Designing a minibinder against a helix-turn-helix protein

The target is a helix-turn-helix type 11 domain-containing protein from Pseudomonadota.

Target sequence: MTQQQFIFPEPKRDTLGSIVLFHLSRDHKGRTKGIKAGLLAVTTGIHERTLRTVISKLREEGVPVVGAPETGYYIAQTADELEECCAFLRSRAMHSLSIEARLRKVPLPALLGQLNLNT

Starting binder, 77 residues: MKKKKLSEEEINELYRQFAEYILENYGDDLSEEVQELLKEVAKSPDAAKLFRKQGKKKSIVLEFFAEYMEELIKELQ

Co-folded model of the target and the binder:
Amino acid sequence: MTQQQFIFPEPKRDTLGSIVLFHLSRDHKGRTKGIKAGLLAVTTGIHERTLRTVISKLREEGVPVVGAPETGYYIAQTADELEECCAFLRSRAMHSLSIEARLRKVPLPALLGQLNLNT
Amino acid sequence: MKKKKLSEEEINELYRQFAEYILENYGDDLSEEVQELLKEVAKSPDAAKLFRKQGKKKSIVLEFFAEYMEELIKELQ
Repeated sequence: MTQQQFIFPEPKRDTLGSIVLFHLSRDHKGRTKGIKAGLLAVTTGIHERTLRTVISKLREEGVPVVGAPETGYYIAQTADELEECCAFLRSRAMHSLSIEARLRKVPLPALLGQLNLNT
Repeated sequence: MKKKKLSEEEINELYRQFAEYILENYGDDLSEEVQELLKEVAKSPDAAKLFRKQGKKKSIVLEFFAEYMEELIKELQ
């Protein structure tokens, strides 16, 4: 009878994020090589909702994963590809903050200052 | 540490325990198809054969775990 030896696999550092990064880096670099979310989920075996979380975390770690409905997900290879993703994300973030500033009846610059002070 | 050849049943038990481990730690994050395969592996008297036959081309996550298992088995033998 085998004694269970719980060696946490290398995959404990191998979060699902590492598997997704490995796959994207191998097969999906560049805008023309994007993979849609549904196919990425089937290919990786990772649930689509989890893929969104994983990709968000990869971006937080500095991995240039670009995503759009028309292209799917890919690893950026050019400055233009990275800038496109960053500009879109920045616009959405500023839009949300502008809405909050209106609700609080403060100018947007004041809200941004308050957020920095409320850590 | 000297290599020790694992018996067929020891290898099957290792695969069953690994399938349970994956389900406990990643379960809801994996596709339904992958979850169902792992549940079947966890109950199988022939878990190693089932995992290798069904898993190796199903998905990248299973391929990754299979490679990890082969390395673990080499370490144990």

The site spans the target's N-terminal loop around F8 and P9, a helical face bearing L16, I19 and H23, and the stretch from T43 to T50, where a short loop joins two helices. All structures and outcomes here are computed predictions, untested by experiment.

Each variant is made from the running best, initially the starting binder, and compared with it. Target residues are identified as such; all others belong to the binder.

Problem: D28 makes a backbone hydrogen bond to target R49, V61 contacts target I19, T44 and G45, and F64 rests against target I19. What does D28V/V61A/F64Y do?

Solution: It is predicted to impair binding. V28 loses the hydrogen bond, and A61 keeps its backbone bond to target T44 but packs only against target I19. Y64 adds target S18, and E63 forms a salt bridge with target R26. The losses apparently outweigh these additions, though no substitution is isolated.

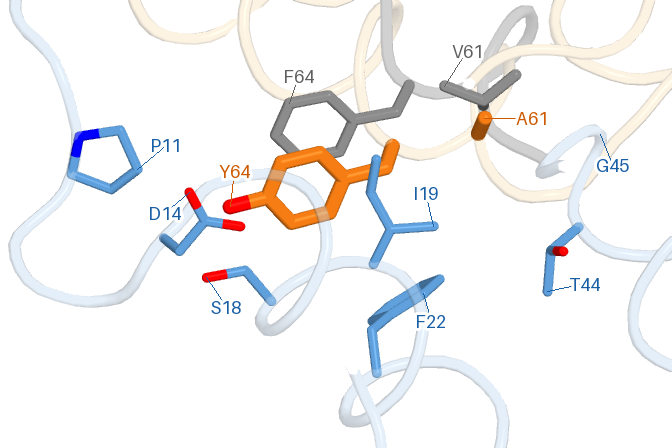
V61A/F64Y with target S18, I19, T44 and G45; old side chains are gray, new ones orange and target residues blue. Dashes in these pictures mark polar contacts in a single prediction; only those that persist from model to model count as bonds in the text.

Problem: L30 grazes target L16 and G45 to H47, while V61 lies against target I19, T44 and G45. How does L30V/V61A fare?

Solution: It comes out behind in the prediction. V30 gains a backbone hydrogen bond to target H47, but A61 again gives up packing against target T44 and G45. Alanine is probably too small for this space.

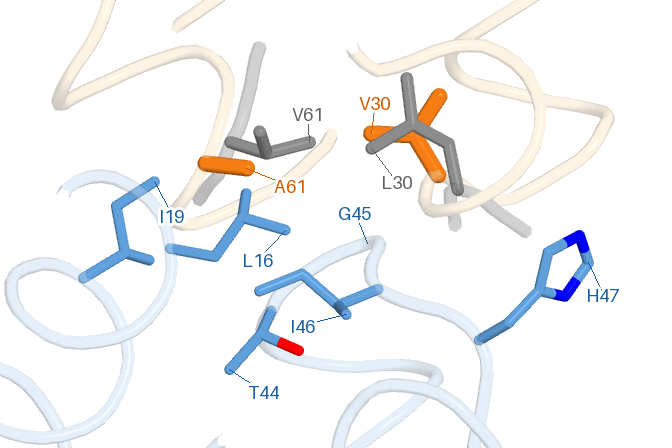
L30V/V61A with target L16, I19 and T44 to H47.

Problem: D28 hydrogen-bonds to target R49, L30 skims target L16 and G45 to H47, and S31 pairs backbones with target G45. What follows from D28E/L30H/S31G?

Solution: A large predicted loss. The binder cannot be placed reliably, so contacts offer no explanation. A polar histidine beside a flexible glycine may unsettle the binder's loop.

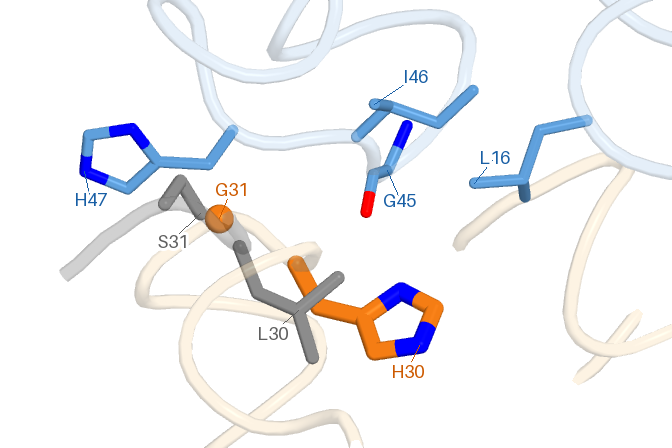
L30H/S31G with target L16 and G45 to H47.

Problem: Y21 leans on target F8, and E32 has no lasting target contact. What does Y21W/E32P do?

Solution: It is predicted to improve binding and becomes the running best. W21 reaches both target F8 and P11, while P32 brushes target H47. The larger indole plausibly covers more nonpolar surface, and proline may steady the start of the binder's second helix; either could contribute.

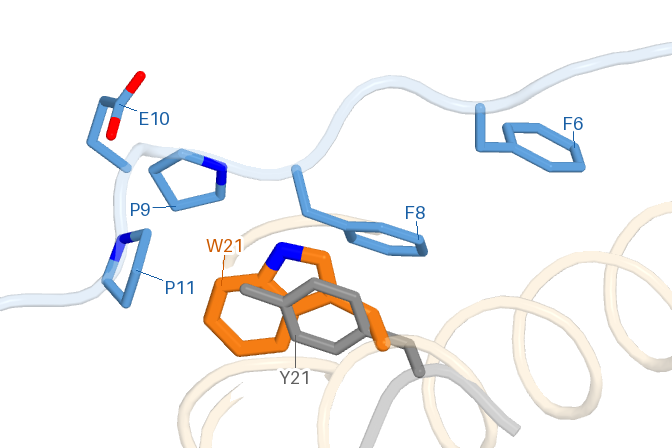
Y21W with target F6, F8, P9 and P11.

Problem: L14 contacts target F6 and F8, S31 meets target G45, and I60 touches target I19, H23 and T43. How does L14I/S31H/I60L compare?

Solution: It is predicted to stabilize the complex, and all three substitutions join the running best. I14 keeps the same partners, H31 adds target A41 and V42, and L60 exchanges target I19 for target T44. Both backbone bonds, to target G45 and T43, persist. Elsewhere, E13 hydrogen-bonds to target Q3 and P32 settles against target H47, while L76 leaves target F6. Fuller packing around the target helix's end may explain the shared gain.

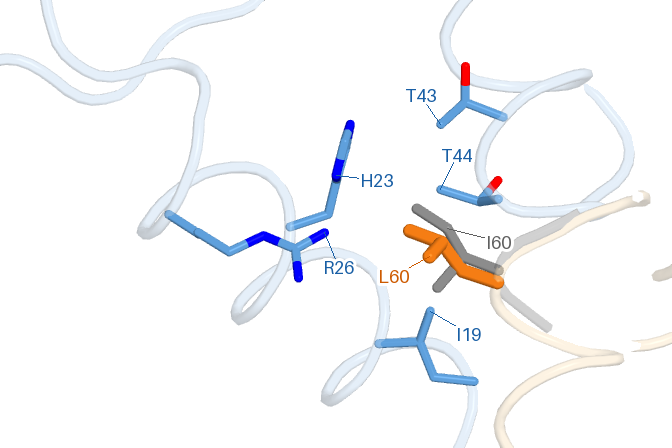
I60L with target I19, H23, T43 and T44.

Problem: D28 bonds to target R49, H31 covers target A41, V42 and G45, and L72 touches target F8. What comes of D28E/H31T/L72F?

Solution: Predicted binding hardly changes, so the running best stands. E28 and F72 keep those partners, while T31 trades target V42 for target I46. The contacts of E13 with target Q3 and P32 with target H47 lapse, suggesting neither is essential.

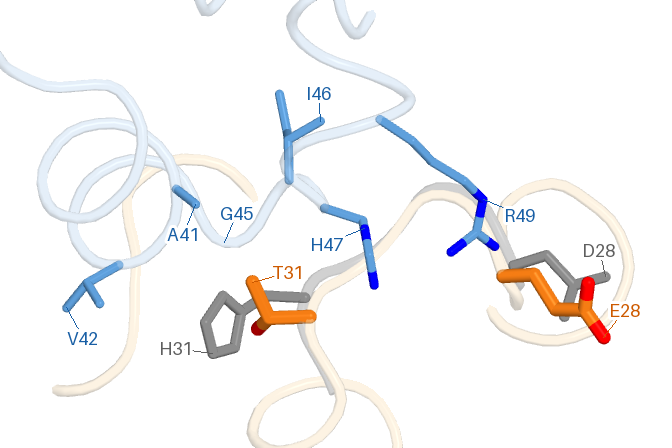
D28E/H31T with target A41, V42, I46 and R49.

Problem: K4 has no steady partner, D28 bonds to target R49, and S59 skims target V42 to G45. What does K4R/D28E/S59I do?

Solution: The prediction is essentially level. R4 stays unengaged, I59 remains peripheral, and E28 only brushes target H47, R49 and T50. The hydrogen bond at binder position 28 therefore seems dispensable.

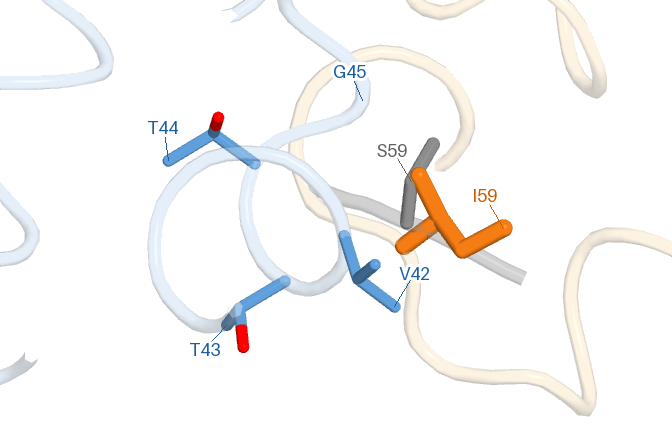
S59I with target V42 to G45.

Problem: Q17 hydrogen-bonds to the backbone of target Q4 and F6 and lies against target Q5, F6 and F8. Y26 hydrogen-bonds to target T15 and contacts target L16, while M69 grazes target F8. How does Q17F/Y26H/M69Q fare?

Solution: It is predicted to destabilize the complex severely. The binder shifts, F17 and Q69 hold no steady contacts, and H26 merely brushes target L16. Phenylalanine cannot replace glutamine's side-chain hydrogen bonds, and histidine lacks tyrosine's reach, so two anchors probably fail together.

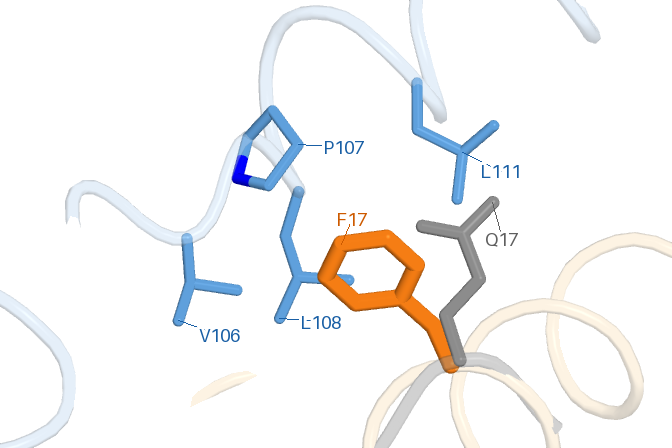
Q17F, with the earlier binder overlaid on the variant's pose, beside target V106, P107, L108 and L111.

Problem: F64 rests on target T15 and I19, and L72 on target F8. What follows from F64H/L72F?

Solution: There is no appreciable predicted change. Both new rings keep the old contacts, suggesting some freedom in the side chains at these positions.

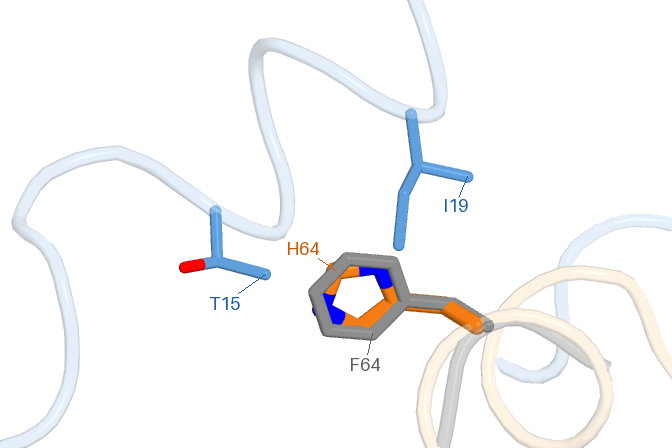
F64H with target T15 and I19.

Problem: H31 covers target A41, V42 and G45, and S59 grazes target V42 to G45. How does H31T/S59I compare?

Solution: It roughly ties in the prediction. I59 still makes only glancing contact, while T31 retains the backbone bond to target G45 and picks up target I46, perhaps offsetting the loss of target V42.

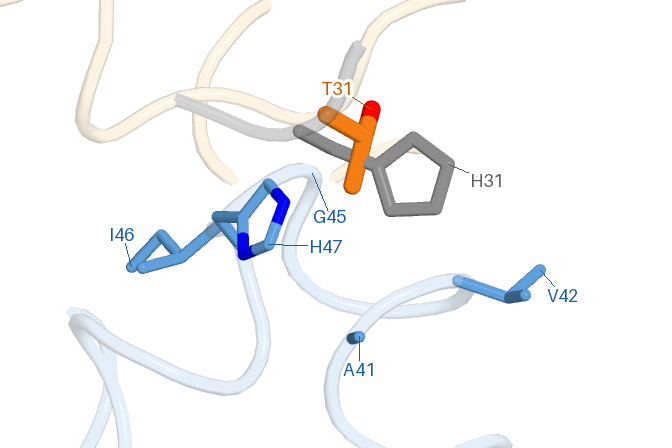
H31T with target A41, V42, G45 and I46.

Problem: With H31 against target A41, V42 and G45, and L72 against target F8, what does H31T/L72F do?

Solution: Predicted binding holds steady. T31 again moves from target V42 to target I46, and F72 stays on target F8, which apparently accepts either an aliphatic or an aromatic neighbor here.

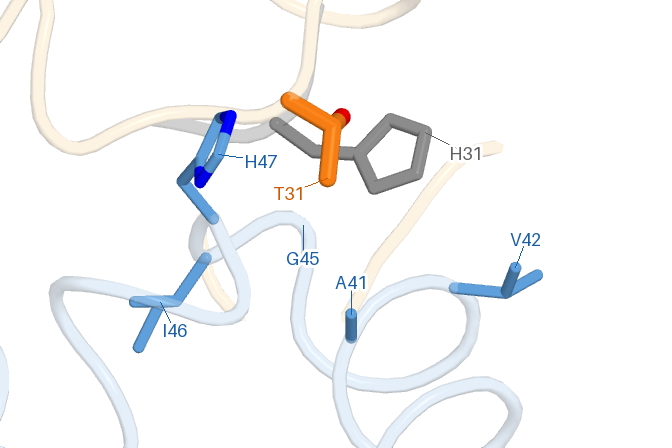
H31T beside target A41, V42 and G45 to H47.

Problem: D28 bonds to target R49, H31 meets target A41, V42 and G45, and S59 skims target V42 to G45. What comes of D28E/H31T/S59I?

Solution: Neither a clear gain nor a clear loss is predicted. E28 and T31 preserve the backbone bonds, and I59 stays marginal. Target F6 loses packing from binder Q17 but gains it from binder L76, possibly an even exchange.

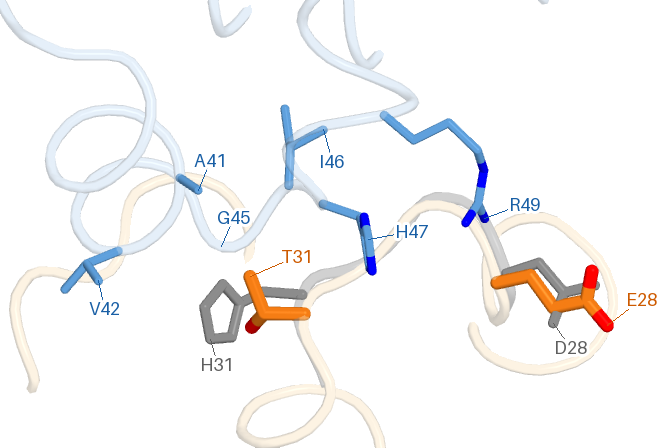
D28E/H31T with target A41, G45, I46 and R49.

Problem: K3 and K39 lack steady target contacts, while H31 touches target A41, V42 and G45. How does K3R/H31T/K39R fare?

Solution: It comes out about even in the prediction. T31 contacts target A41, G45 and I46. Both arginines preserve the charge and stay off the interface, which likely explains their lack of effect.

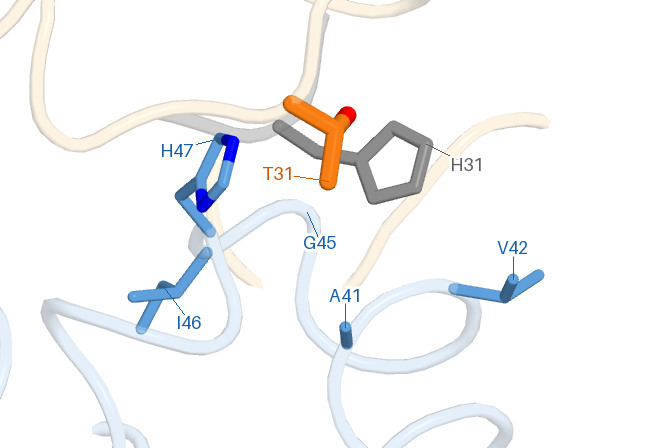
H31T near target A41, V42, G45 and I46.

Problem: D28 bonds to target R49, and H31 sits against target A41, V42 and G45. What does D28E/H31T do by itself?

Solution: Predicted binding is practically unchanged, although P32 loses its packing against target H47. The bonds to target R49 and G45 survive, presumably because backbone bonding tolerates different side chains.

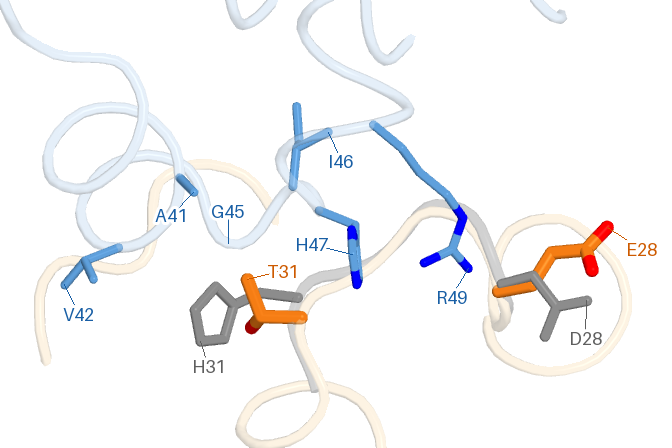
D28E/H31T with target G45, H47 and R49.

Problem: Neither K57 in the binder's third helix nor A66 in its fourth steadily touches the target. What follows from K57G/A66G?

Solution: The prediction scarcely moves, and neither glycine engages the target. Glycine generally weakens helices, but no such cost is evident here.

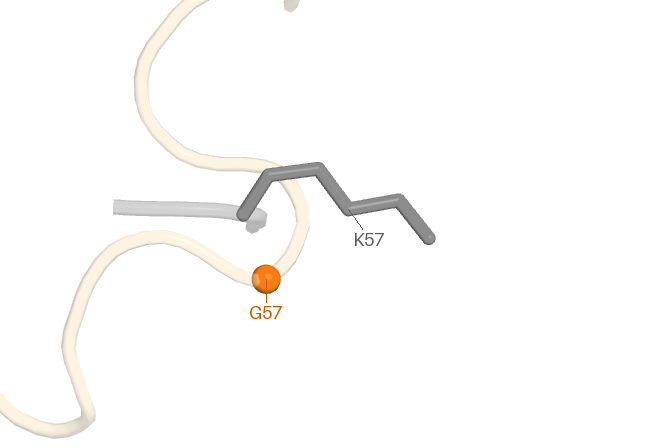
K57G, with no target residue near enough to draw.

Problem: I22 has no lasting target contact, and S59 brushes target V42 to G45. How does I22V/S59I compare?

Solution: It is predicted to bind comparably. V22 remains off the interface and I59 at its edge, probably too far out for added hydrophobic bulk to matter.

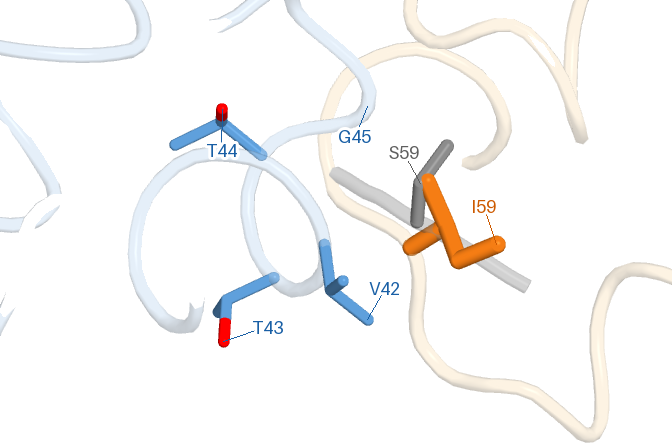
S59I beside target V42, T43, T44 and G45.

Problem: F18 contacts target F8, while Y26 lies against target T15 and L16, hydrogen-bonding to the former. What does F18L/Y26E do?

Solution: It is predicted to diminish binding. L18 still meets target F8, but E26 only grazes target L16. E13 also loses target Q3, and Y68 loses target P9. A carboxylate probably suits this largely nonpolar patch poorly, though F18L may contribute.

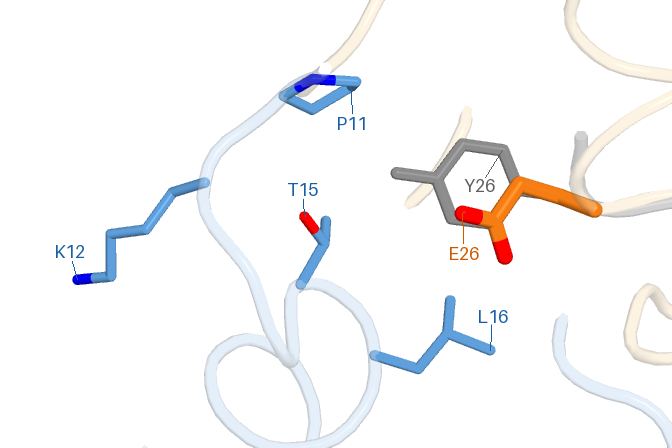
Y26E with target P11, K12, T15 and L16.

Problem: Y26 engages target T15 and L16. D29 contacts target L16, hydrogen-bonds to target T50 and pairs backbones with target H47. L30 skims target L16 and G45 to H47. How does Y26L/D29S/L30F fare?

Solution: The result is a predicted loss. L26 disengages, S29 loses target L16 and the bond to target T50, and F30 remains peripheral. V61 moves from target I19 to target I46. Losing tyrosine's ring and hydroxyl is a plausible cause, but is not isolated.

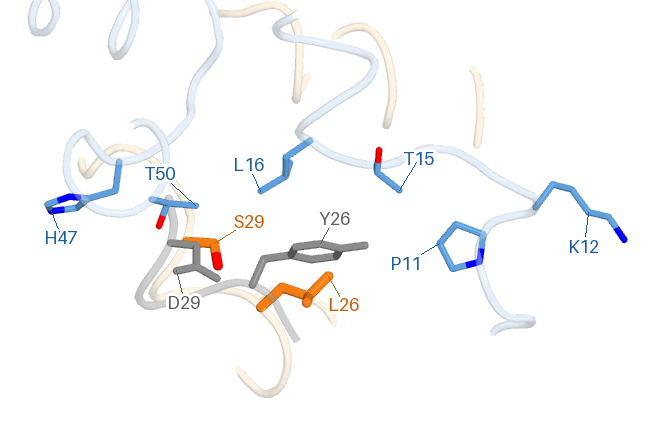
Y26L/D29S with target T15, L16, H47 and T50.

Problem: D29 engages target L16, H47 and T50, and Y68 rests on target P9. What comes of D29S/Y68F?

Solution: Predicted binding stays on a par with the running best. F68 keeps target P9, and S29 retains the backbone bond to target H47 and packing against target T50. Serine thus appears tolerated, pointing to Y26L or L30F in the previous variant's loss.

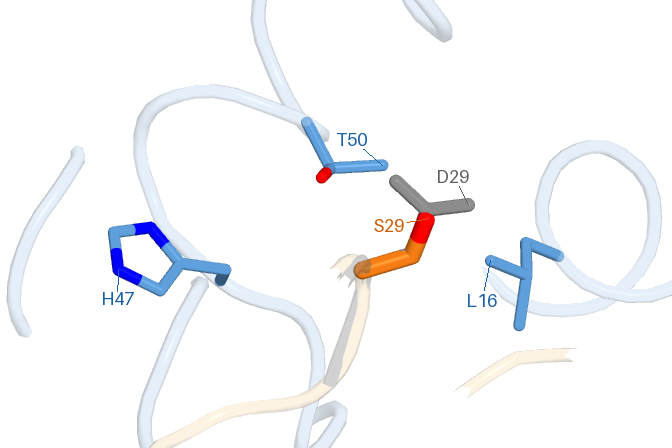
D29S with target L16, H47 and T50.

The overall best carries L14I/Y21W/S31H/E32P/I60L. It comes out far ahead of the starting binder in the prediction, with a confidently modelled interface.

Final sequence: MKKKKLSEEEINEIYRQFAEWILENYGDDLHPEVQELLKEVAKSPDAAKLFRKQGKKKSLVLEFFAEYMEELIKELQ

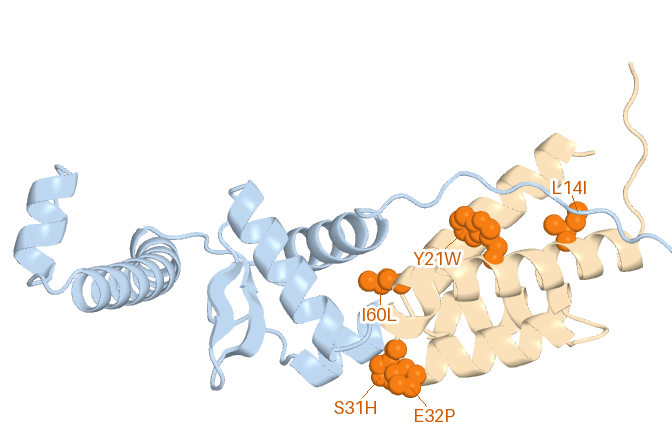
The final complex, with the target pale blue, the binder pale orange and side chains differing from the start as orange spheres.

Along the target's N-terminal loop, the predictions favor a hydrophobic surface of binder I14, F18, W21, Y68 and L72 against target F6, F8, P9 and P11, with binder Q17 supplying hydrogen bonds to the target backbone. At target T15 and L16 they favor binder Y26, which offers both a ring and a hydroxyl. Around target I19, H23 and T43 to G45, they favor the aliphatic binder residues L60 and V61, with phenylalanine or histidine at position 64. Binder positions 29 and 31 pair backbones with target H47 and G45, accepting aspartate or serine at 29 and histidine or threonine at 31, followed by proline at 32.

The predictions argue against shrinking V61, replacing Q17, Y26 or L30, or putting glycine at binder position 31, although each warning rests on substitutions made in combination.